# Designing a minibinder against a bacterial DUF3368 protein

How can a small protein grip a surface that is part grease and part charge? This site on a bacterial DUF3368 domain-containing protein mixes leucines, isoleucines and alanines with lysines, arginines and amides. A binder has to cover the first group without stranding the second away from water.

Target: MTEKKWILNSSPVITFGKLERISLLEEMCDEMVIPKGVAYEISQGTEDDPAKQWIESDGKKHITDIGSVKPIVSAWDIGLGESEVISWCYEHRDYTAIIDDRAAKNCALSLSVKVRGTIGIILLAKQMNKIDQASQLLNRLPLIGFRIKPDILRAAMKLTNEQ

Starting binder: SKEKKRKALDKAFDEAGDLVQDFIPQDPAEWEFFEPSGEKVSEFLRKLLKFLERLKKALEEEGKDNKKKLKIVDIYIKRVRKVMKKNGIKEEQ

This is the structural model for those sequences.
Amino acid sequence: MTEKKWILNSSPVITFGKLERISLLEEMCDEMVIPKGVAYEISQGTEDDPAKQWIESDGKKHITDIGSVKPIVSAWDIGLGESEVISWCYEHRDYTAIIDDRAAKNCALSLSVKVRGTIGIILLAKQMNKIDQASQLLNRLPLIGFRIKPDILRAAMKLTNEQ
Amino acid sequence: SKEKKRKALDKAFDEAGDLVQDFIPQDPAEWEFFEPSGEKVSEFLRKLLKFLERLKKALEEEGKDNKKKLKIVDIYIKRVRKVMKKNGIKEEQ
């Protein structure tokens, strides 16, 4: 069985907070890293934001000083959090970058960095039998403000084989 | 027009990313948790592979300034083929 080592940007943590499923992220991976910069960004949320509450309490143990962004990553002109996550994975090839931004995902792929987004995590959770109904979480994504194209949502739903 | 064709290619490239990056794992062993050779999954993978191959051809025919996109599309094709091969899914039906 392959160890799952994840380093997370803010968007997946905030999204799973709104889904009320942050504990699922902790259950699915063997090692979790959240860069200090990402943790700071999450902490700037509203006081009732579940991701903020989590990163300031039980989530503190995952906060890690990443060091500097690699020059090869900074050339892509993507967000700071994404740049830190990908730079870490560039040096730590056994980690998967958990990010949602398309430009950041393209950067990761061009550098042979493993990458997965929020939709992929939900599908993986179903495959790992950590959740019974992936379709319930997928259908909530648009409702909580996660941008997802209708065709992509429809494909994800079909692949769950829950209808 | 050339501008409309370029915009359509950019849209198709983004759609390829949406489909592969969210649904097709880098490690083909992670795919074994799906119904790996079910009819719906096999149809999805075959259609996706055909889509990616057509996108690659279209990007090559458009010419210069597509090197990064072509590298990424090649990664997508290779990833889909690895998942299909591991699960005994033939590229043609």

All structures, and all verdicts on whether an edit helps, hurts or preserves binding, are computed rather than measured. Each step edits the incumbent, the best design so far, and is compared with it. Residues numbered 100 or above are the target's; lower numbers are the binder's, except for the target's Trp76.

## Step 1

Problem: What does Asp22Tyr/Phe33Leu/Lys40Leu do to the starting binder?

Solution: It is predicted to impair binding and is dropped. Asp22, in helix 1, forms a salt bridge with Lys105 that tyrosine cannot replace, while the other two residues only graze the target. The variant has no reliable pose, so this explanation is tentative.

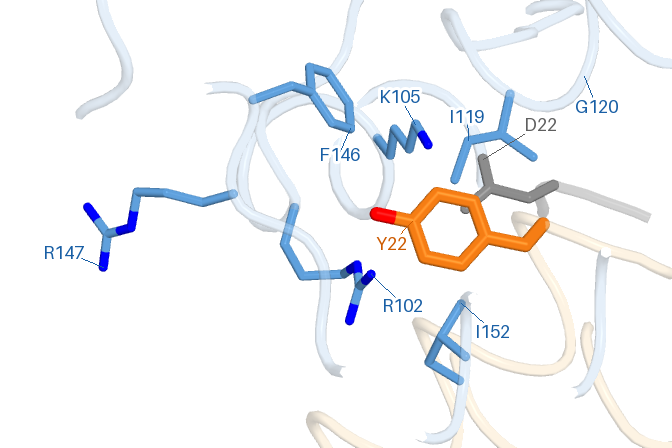
Asp22Tyr near Lys105 and Ile119, with the old side chain gray, the new one orange and target residues blue. In every panel, a dashed line is a polar contact in that particular model; the discussion ignores those that don't recur across predictions.

## Step 2

Problem: How does Phe23Met/Phe34Trp fare?

Solution: The modelled interaction gets stronger, giving a new incumbent. In helix 1, Met23 keeps most of phenylalanine's hydrophobic contacts, trading Ile119 for Ile152. The larger loop residue Trp34 loses a backbone hydrogen bond to Gln127 but reaches Leu159. Either edit could be responsible.

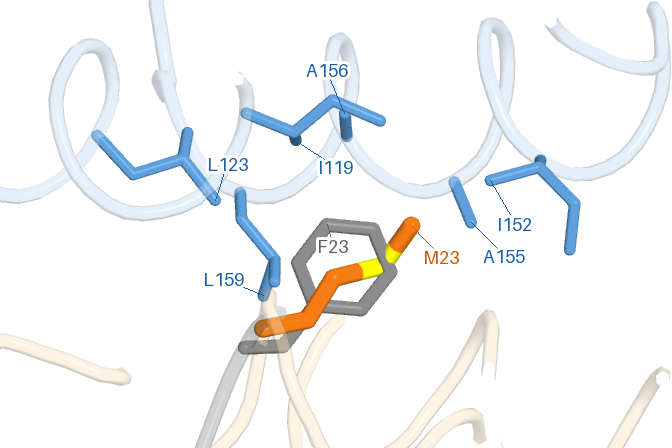
Phe23Met among Leu123, Ile152, Ala156 and Leu159.

## Step 3

Problem: Does Gln21Glu/Gln26Glu/Trp34Leu help?

Solution: The combination is computed to be unfavorable and is discarded. Position 21 loses its hydrogen bond to Asn106, and position 26 its bond to the Val115 backbone, plausibly because glutamate lacks glutamine's donor group. Leu34 makes no lasting contact.

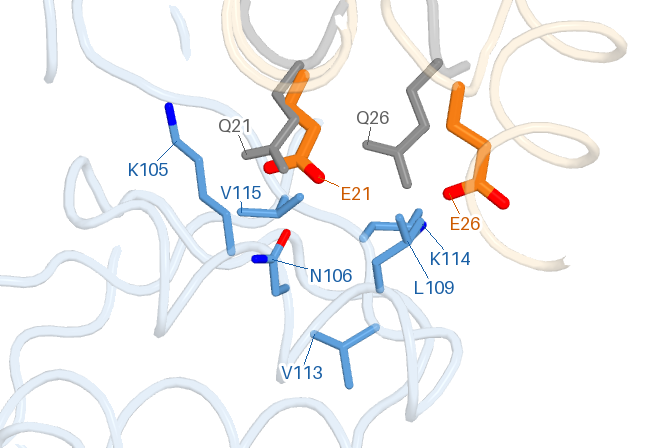
Gln21Glu and Gln26Glu near Lys105, Asn106, Lys114 and Val115.

## Step 4

Problem: What about Gln21Asn/Lys68Gln?

Solution: This pair is predicted to improve binding and is kept. Gln68, in helix 3, still lies against the target's Trp76 and adds a hydrogen bond to Ser110. That may outweigh the shorter Asn21 losing Asn106 and Leu109.

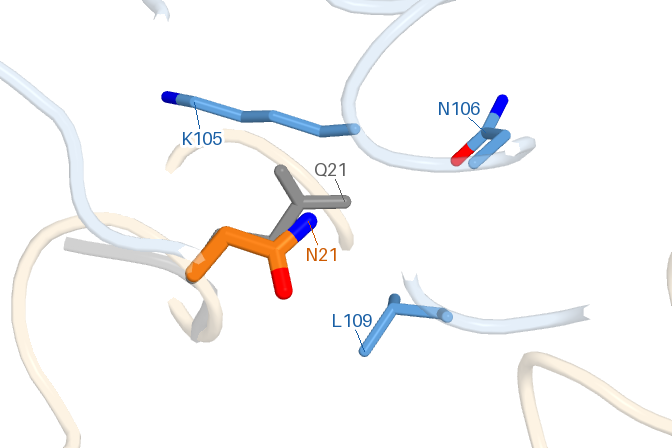
Gln21Asn beside Lys105, Asn106 and Leu109.

## Step 5

Problem: Does the extra length in Asp14Glu/Val41Ile matter?

Solution: Predicted binding is essentially unchanged, so the incumbent stays. Either acid at position 14, in helix 1, pairs with Arg102. In helix 2, Ile41 is larger than valine yet only brushes Leu159.

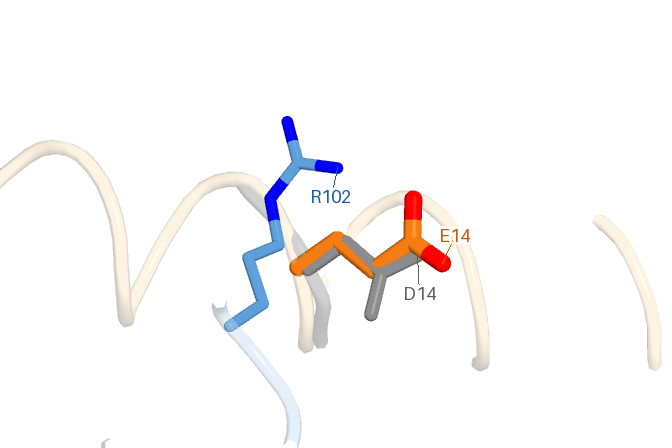
Asp14Glu beside Arg102.

## Step 6

Problem: What follows from Asp22Glu/Met23Phe?

Solution: The modelled interaction gets much weaker, and the pair is rejected. Glu22 keeps the Lys105 salt bridge and hydrogen-bonds to the target backbone, but approaches the like-charged Asp100. Phe23 adds Ile119 to its contacts. Repulsion or crowding may be at work, though neither edit is isolated.

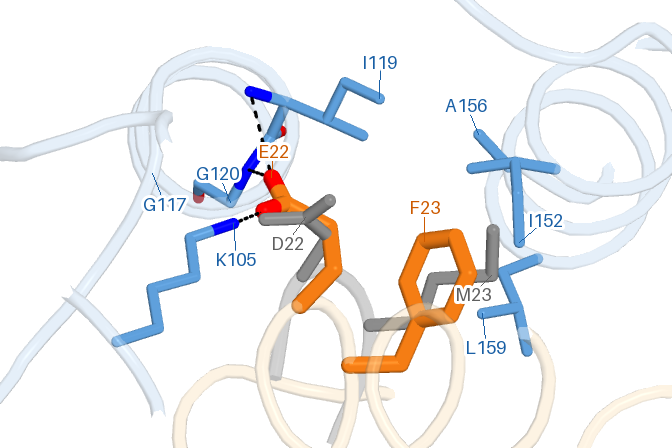
Met23Phe and Asp22Glu near Lys105, Ile119, Ile152 and Leu159.

## Step 7

Problem: How does helix 3 take Val73Thr/Arg79Met?

Solution: The edits are computed to be favorable and join the incumbent. Arg79 hardly reaches Leu109, whereas Met79 rests against it, a sensible match of nonpolar side chains. Position 73 has no stable target contact either way. Elsewhere, Asp18 regains a salt bridge with Lys149, and Asn21 hydrogen-bonds to Asn106.

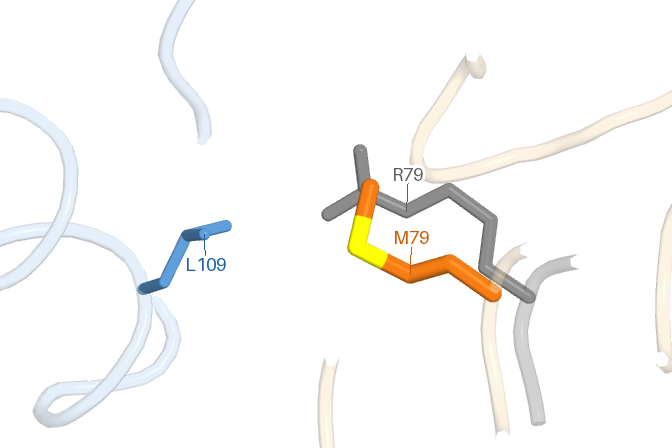
Arg79Met beside Leu109.

## Step 8

Problem: What is the effect of Asp14Asn/Tyr76Lys?

Solution: Modelled binding holds about level, and the incumbent stands. Asn14 stays against Arg102 without the salt bridge. In helix 3, the binder's Lys76 does both of tyrosine's jobs, hydrogen-bonding to Asn106 and laying its carbon chain on Leu109.

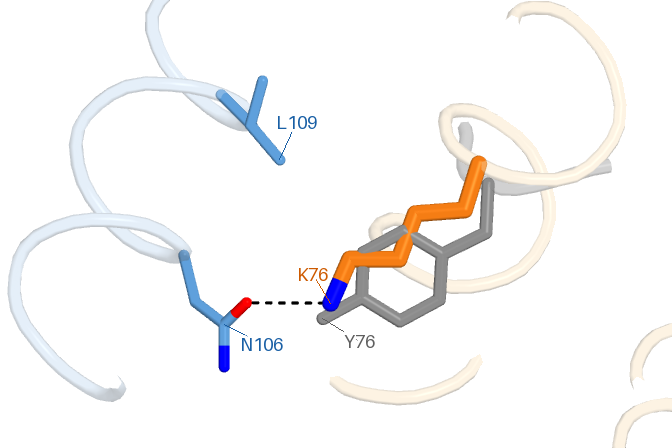
Tyr76Lys beside Asn106 and Leu109.

## Step 9

Problem: How does the loop respond to Gln26Lys/Glu32Met/Glu35Met?

Solution: Binding is predicted to suffer, so the edits are dropped. Gln26 hydrogen-bonds to the backbone of Val113 and Val115; lysine loses both bonds and the Lys114 contact, keeping only Leu109. Neither methionine finds a lasting partner.

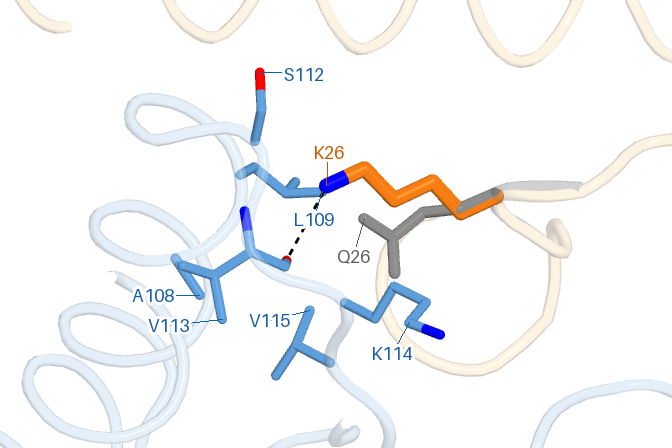
Gln26Lys near Leu109, Val113, Lys114 and Val115.

## Step 10

Problem: Where does Asp22Gly/Met79Phe lead?

Solution: It is computed to be strongly unfavorable and is set aside. Glycine forfeits the Lys105 salt bridge and most contact with Ile119, and may also loosen helix 1. The rigid Phe79 only skims Leu109.

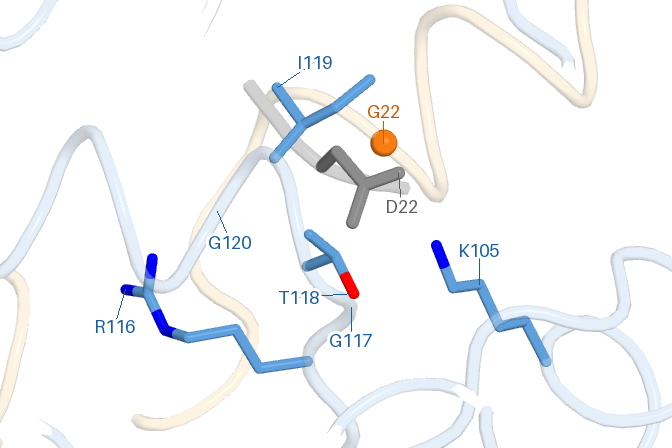
Asp22Gly near Lys105, Ile119 and Gly120.

## Step 11

Problem: What comes of Glu15Met/Met23Arg/Tyr76Phe?

Solution: Predicted binding falls sharply, and nothing is kept. Arg23 hydrogen-bonds to the Ile152 backbone but brings charge into a hydrophobic patch, probably at a high desolvation cost. Phe76 lacks the hydroxyl that bonded to Asn106, and Met15, in helix 1, only grazes Ile152.

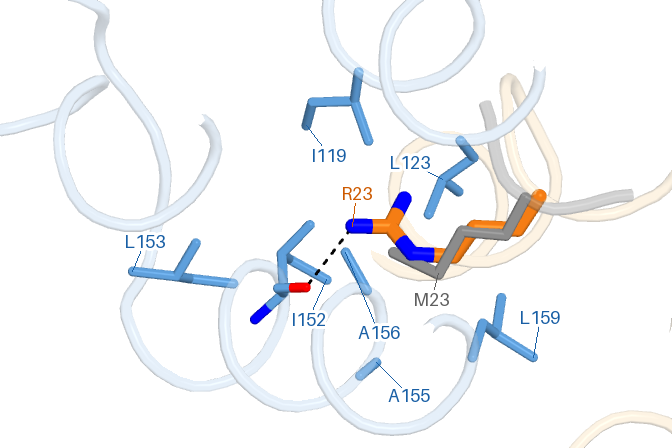
Met23Arg among Ile152, Ala156 and Leu159.

## Step 12

Problem: Is Glu30Ser/Gln68Phe an advance?

Solution: The modelled interaction weakens, leaving the incumbent in place. In the loop, Ser30 reduces the Arg116 salt bridge to a hydrogen bond, and the backbone bond to Gln127 disappears. Phe68 contacts the target's Trp76, as glutamine already does.

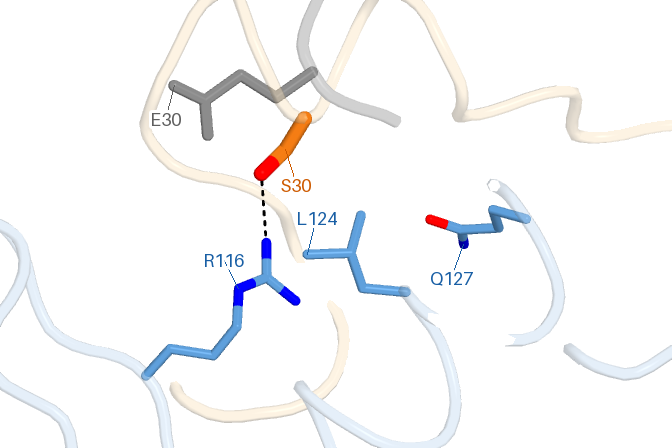
Glu30Ser near Arg116 and Gln127.

## Step 13

Problem: How does Phe13Tyr/Met23Leu/Glu32Lys compare?

Solution: It is predicted to improve binding and becomes the incumbent. Leu23 keeps Ala155, Ala156 and Leu159 but loses Ile152. Tyr13, in helix 1, still just brushes Asn106, and Lys32 has no firm contact. These changes do little to explain the gain, though new packing elsewhere, including Trp31 on Leu159 and Phe44 on Ala155, may contribute.

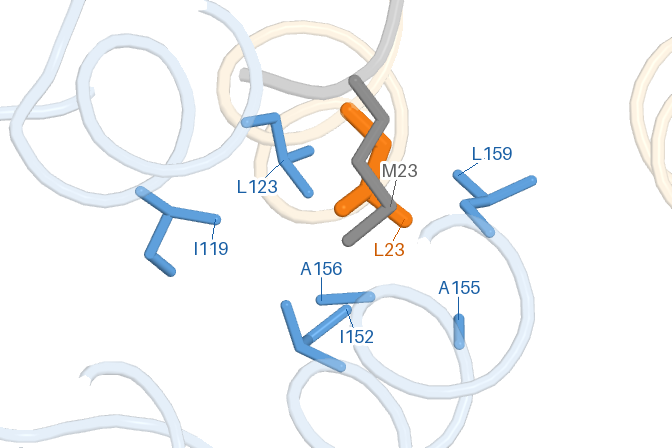
Met23Leu beside Ala155, Ala156 and Leu159.

## Step 14

Problem: What does Ile75Tyr/Met79Asn do in helix 3?

Solution: The modelled interaction becomes far weaker, and the pair is discarded. Tyr75 touches Leu109 as isoleucine does, but the short, polar Asn79 lets go, as does Gln26. Poorer coverage of this leucine is a likely cause.

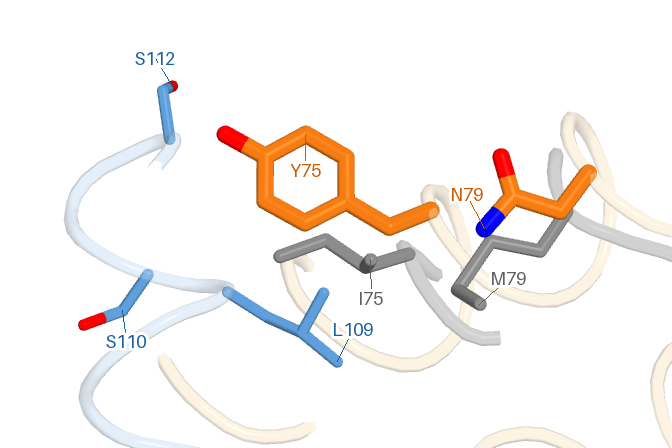
Ile75Tyr and Met79Asn near Leu109 and Ser110.

## Step 15

Problem: What happens with the loop edits Phe33Thr/Trp34Phe/Glu35Asn?

Solution: The computed effect is roughly neutral, so they are not adopted. Thr33 keeps Gln127, and Asn35 slackens on Asn161. Phe34 exchanges Leu159 for Leu123, Lys126 and Gln127, suggesting that a ring here has alternative resting places.

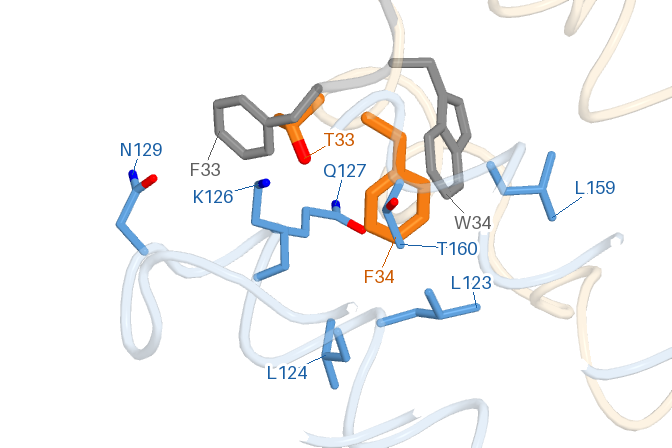
Trp34Phe and Phe33Thr near Leu123, Lys126, Gln127 and Leu159.

## Step 16

Problem: How does Asp14Asn/Asp22Glu/Tyr76Lys perform?

Solution: The trio is computed to be favorable and is carried forward. Asn14 and Lys76 behave as in step 8. Glu22 retains aspartate's contacts with Lys105, Ile119 and Ile152, without the close approach to Asp100 seen in step 6. Trp34 and Lys71 gain hydrogen bonds to the backbone of Leu159 and Ser110, respectively. Since the other two edits were neutral together, Glu22 may be the difference, but the background has changed too.

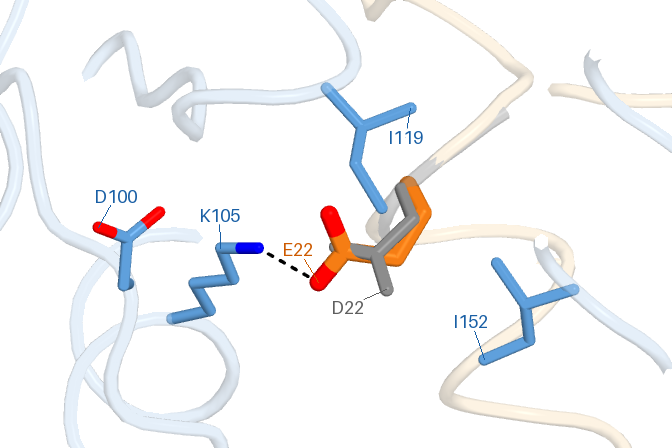
Asp22Glu near Asp100, Lys105, Ile119 and Ile152.

## Step 17

Problem: What results from Leu19Trp/Leu23Trp/Phe33Gln?

Solution: It is predicted to impair binding severely and is rejected. In helix 1, Trp19 spreads from Ile152 onto Asp151 and Ala155, while Trp23 trades Ala156 for Leu159. Gln33 loses Leu159, and the loop's backbone bonds to Gln127 and Leu159 vanish. Two bulky rings may be wedging the surfaces apart.

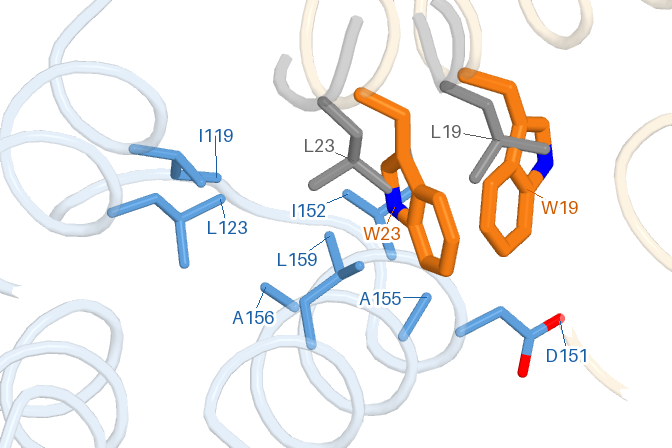
Leu23Trp and Leu19Trp near Asp151, Ile152, Ala155 and Leu159.

## What this target wants

The best design comes from step 16 and carries the edits of steps 2, 4, 7, 13 and 16. It has a confidently modelled interface and is predicted to bind far better than the start.

Final binder: SKEKKRKALDKAYNEAGDLVNELIPQDPAEWKFWEPSGEKVSEFLRKLLKFLERLKKALEEEGKDNKQKLKITDIKIKMVRKVMKKNGIKEEQ

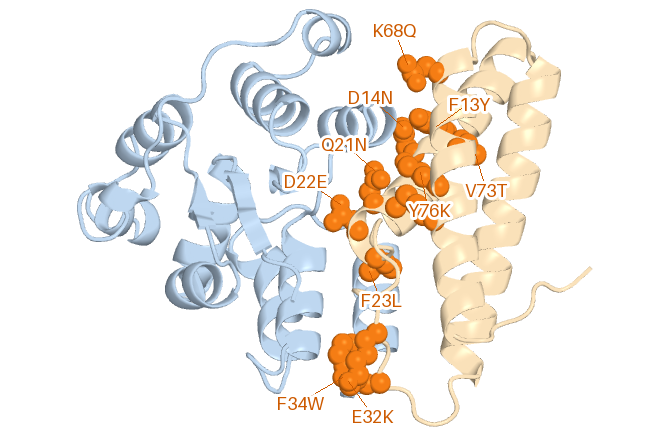
The final complex, with the target pale blue, the binder pale orange and side chains that differ from the start as orange spheres.

Most edits come in groups, so individual preferences are inferences. In helix 1, the predictions favor moderately sized hydrophobic residues, Leu19 and Leu23, against Ile152, Ala155 and Ala156. They favor acids beside these: Asp18 for Arg102 and Lys149, and position 22 for Lys105, where the choice of aspartate or glutamate seems to depend on context. The charge at position 14 appears dispensable.

In the loop, the favored pattern is Gln26 bonding to the target backbone, Glu30 pairing with Arg116, and an aromatic residue at 34 near Gln127 and Leu159. In helix 3, it is Ile75 and Met79 covering Leu109, with tyrosine or lysine at 76 also bonding to Asn106.

The predictions argue against charge or large rings at 23, removing the acid at 22 or 30, replacing Gln26 with a charged residue, and putting a short polar side chain or a rigid ring at 79.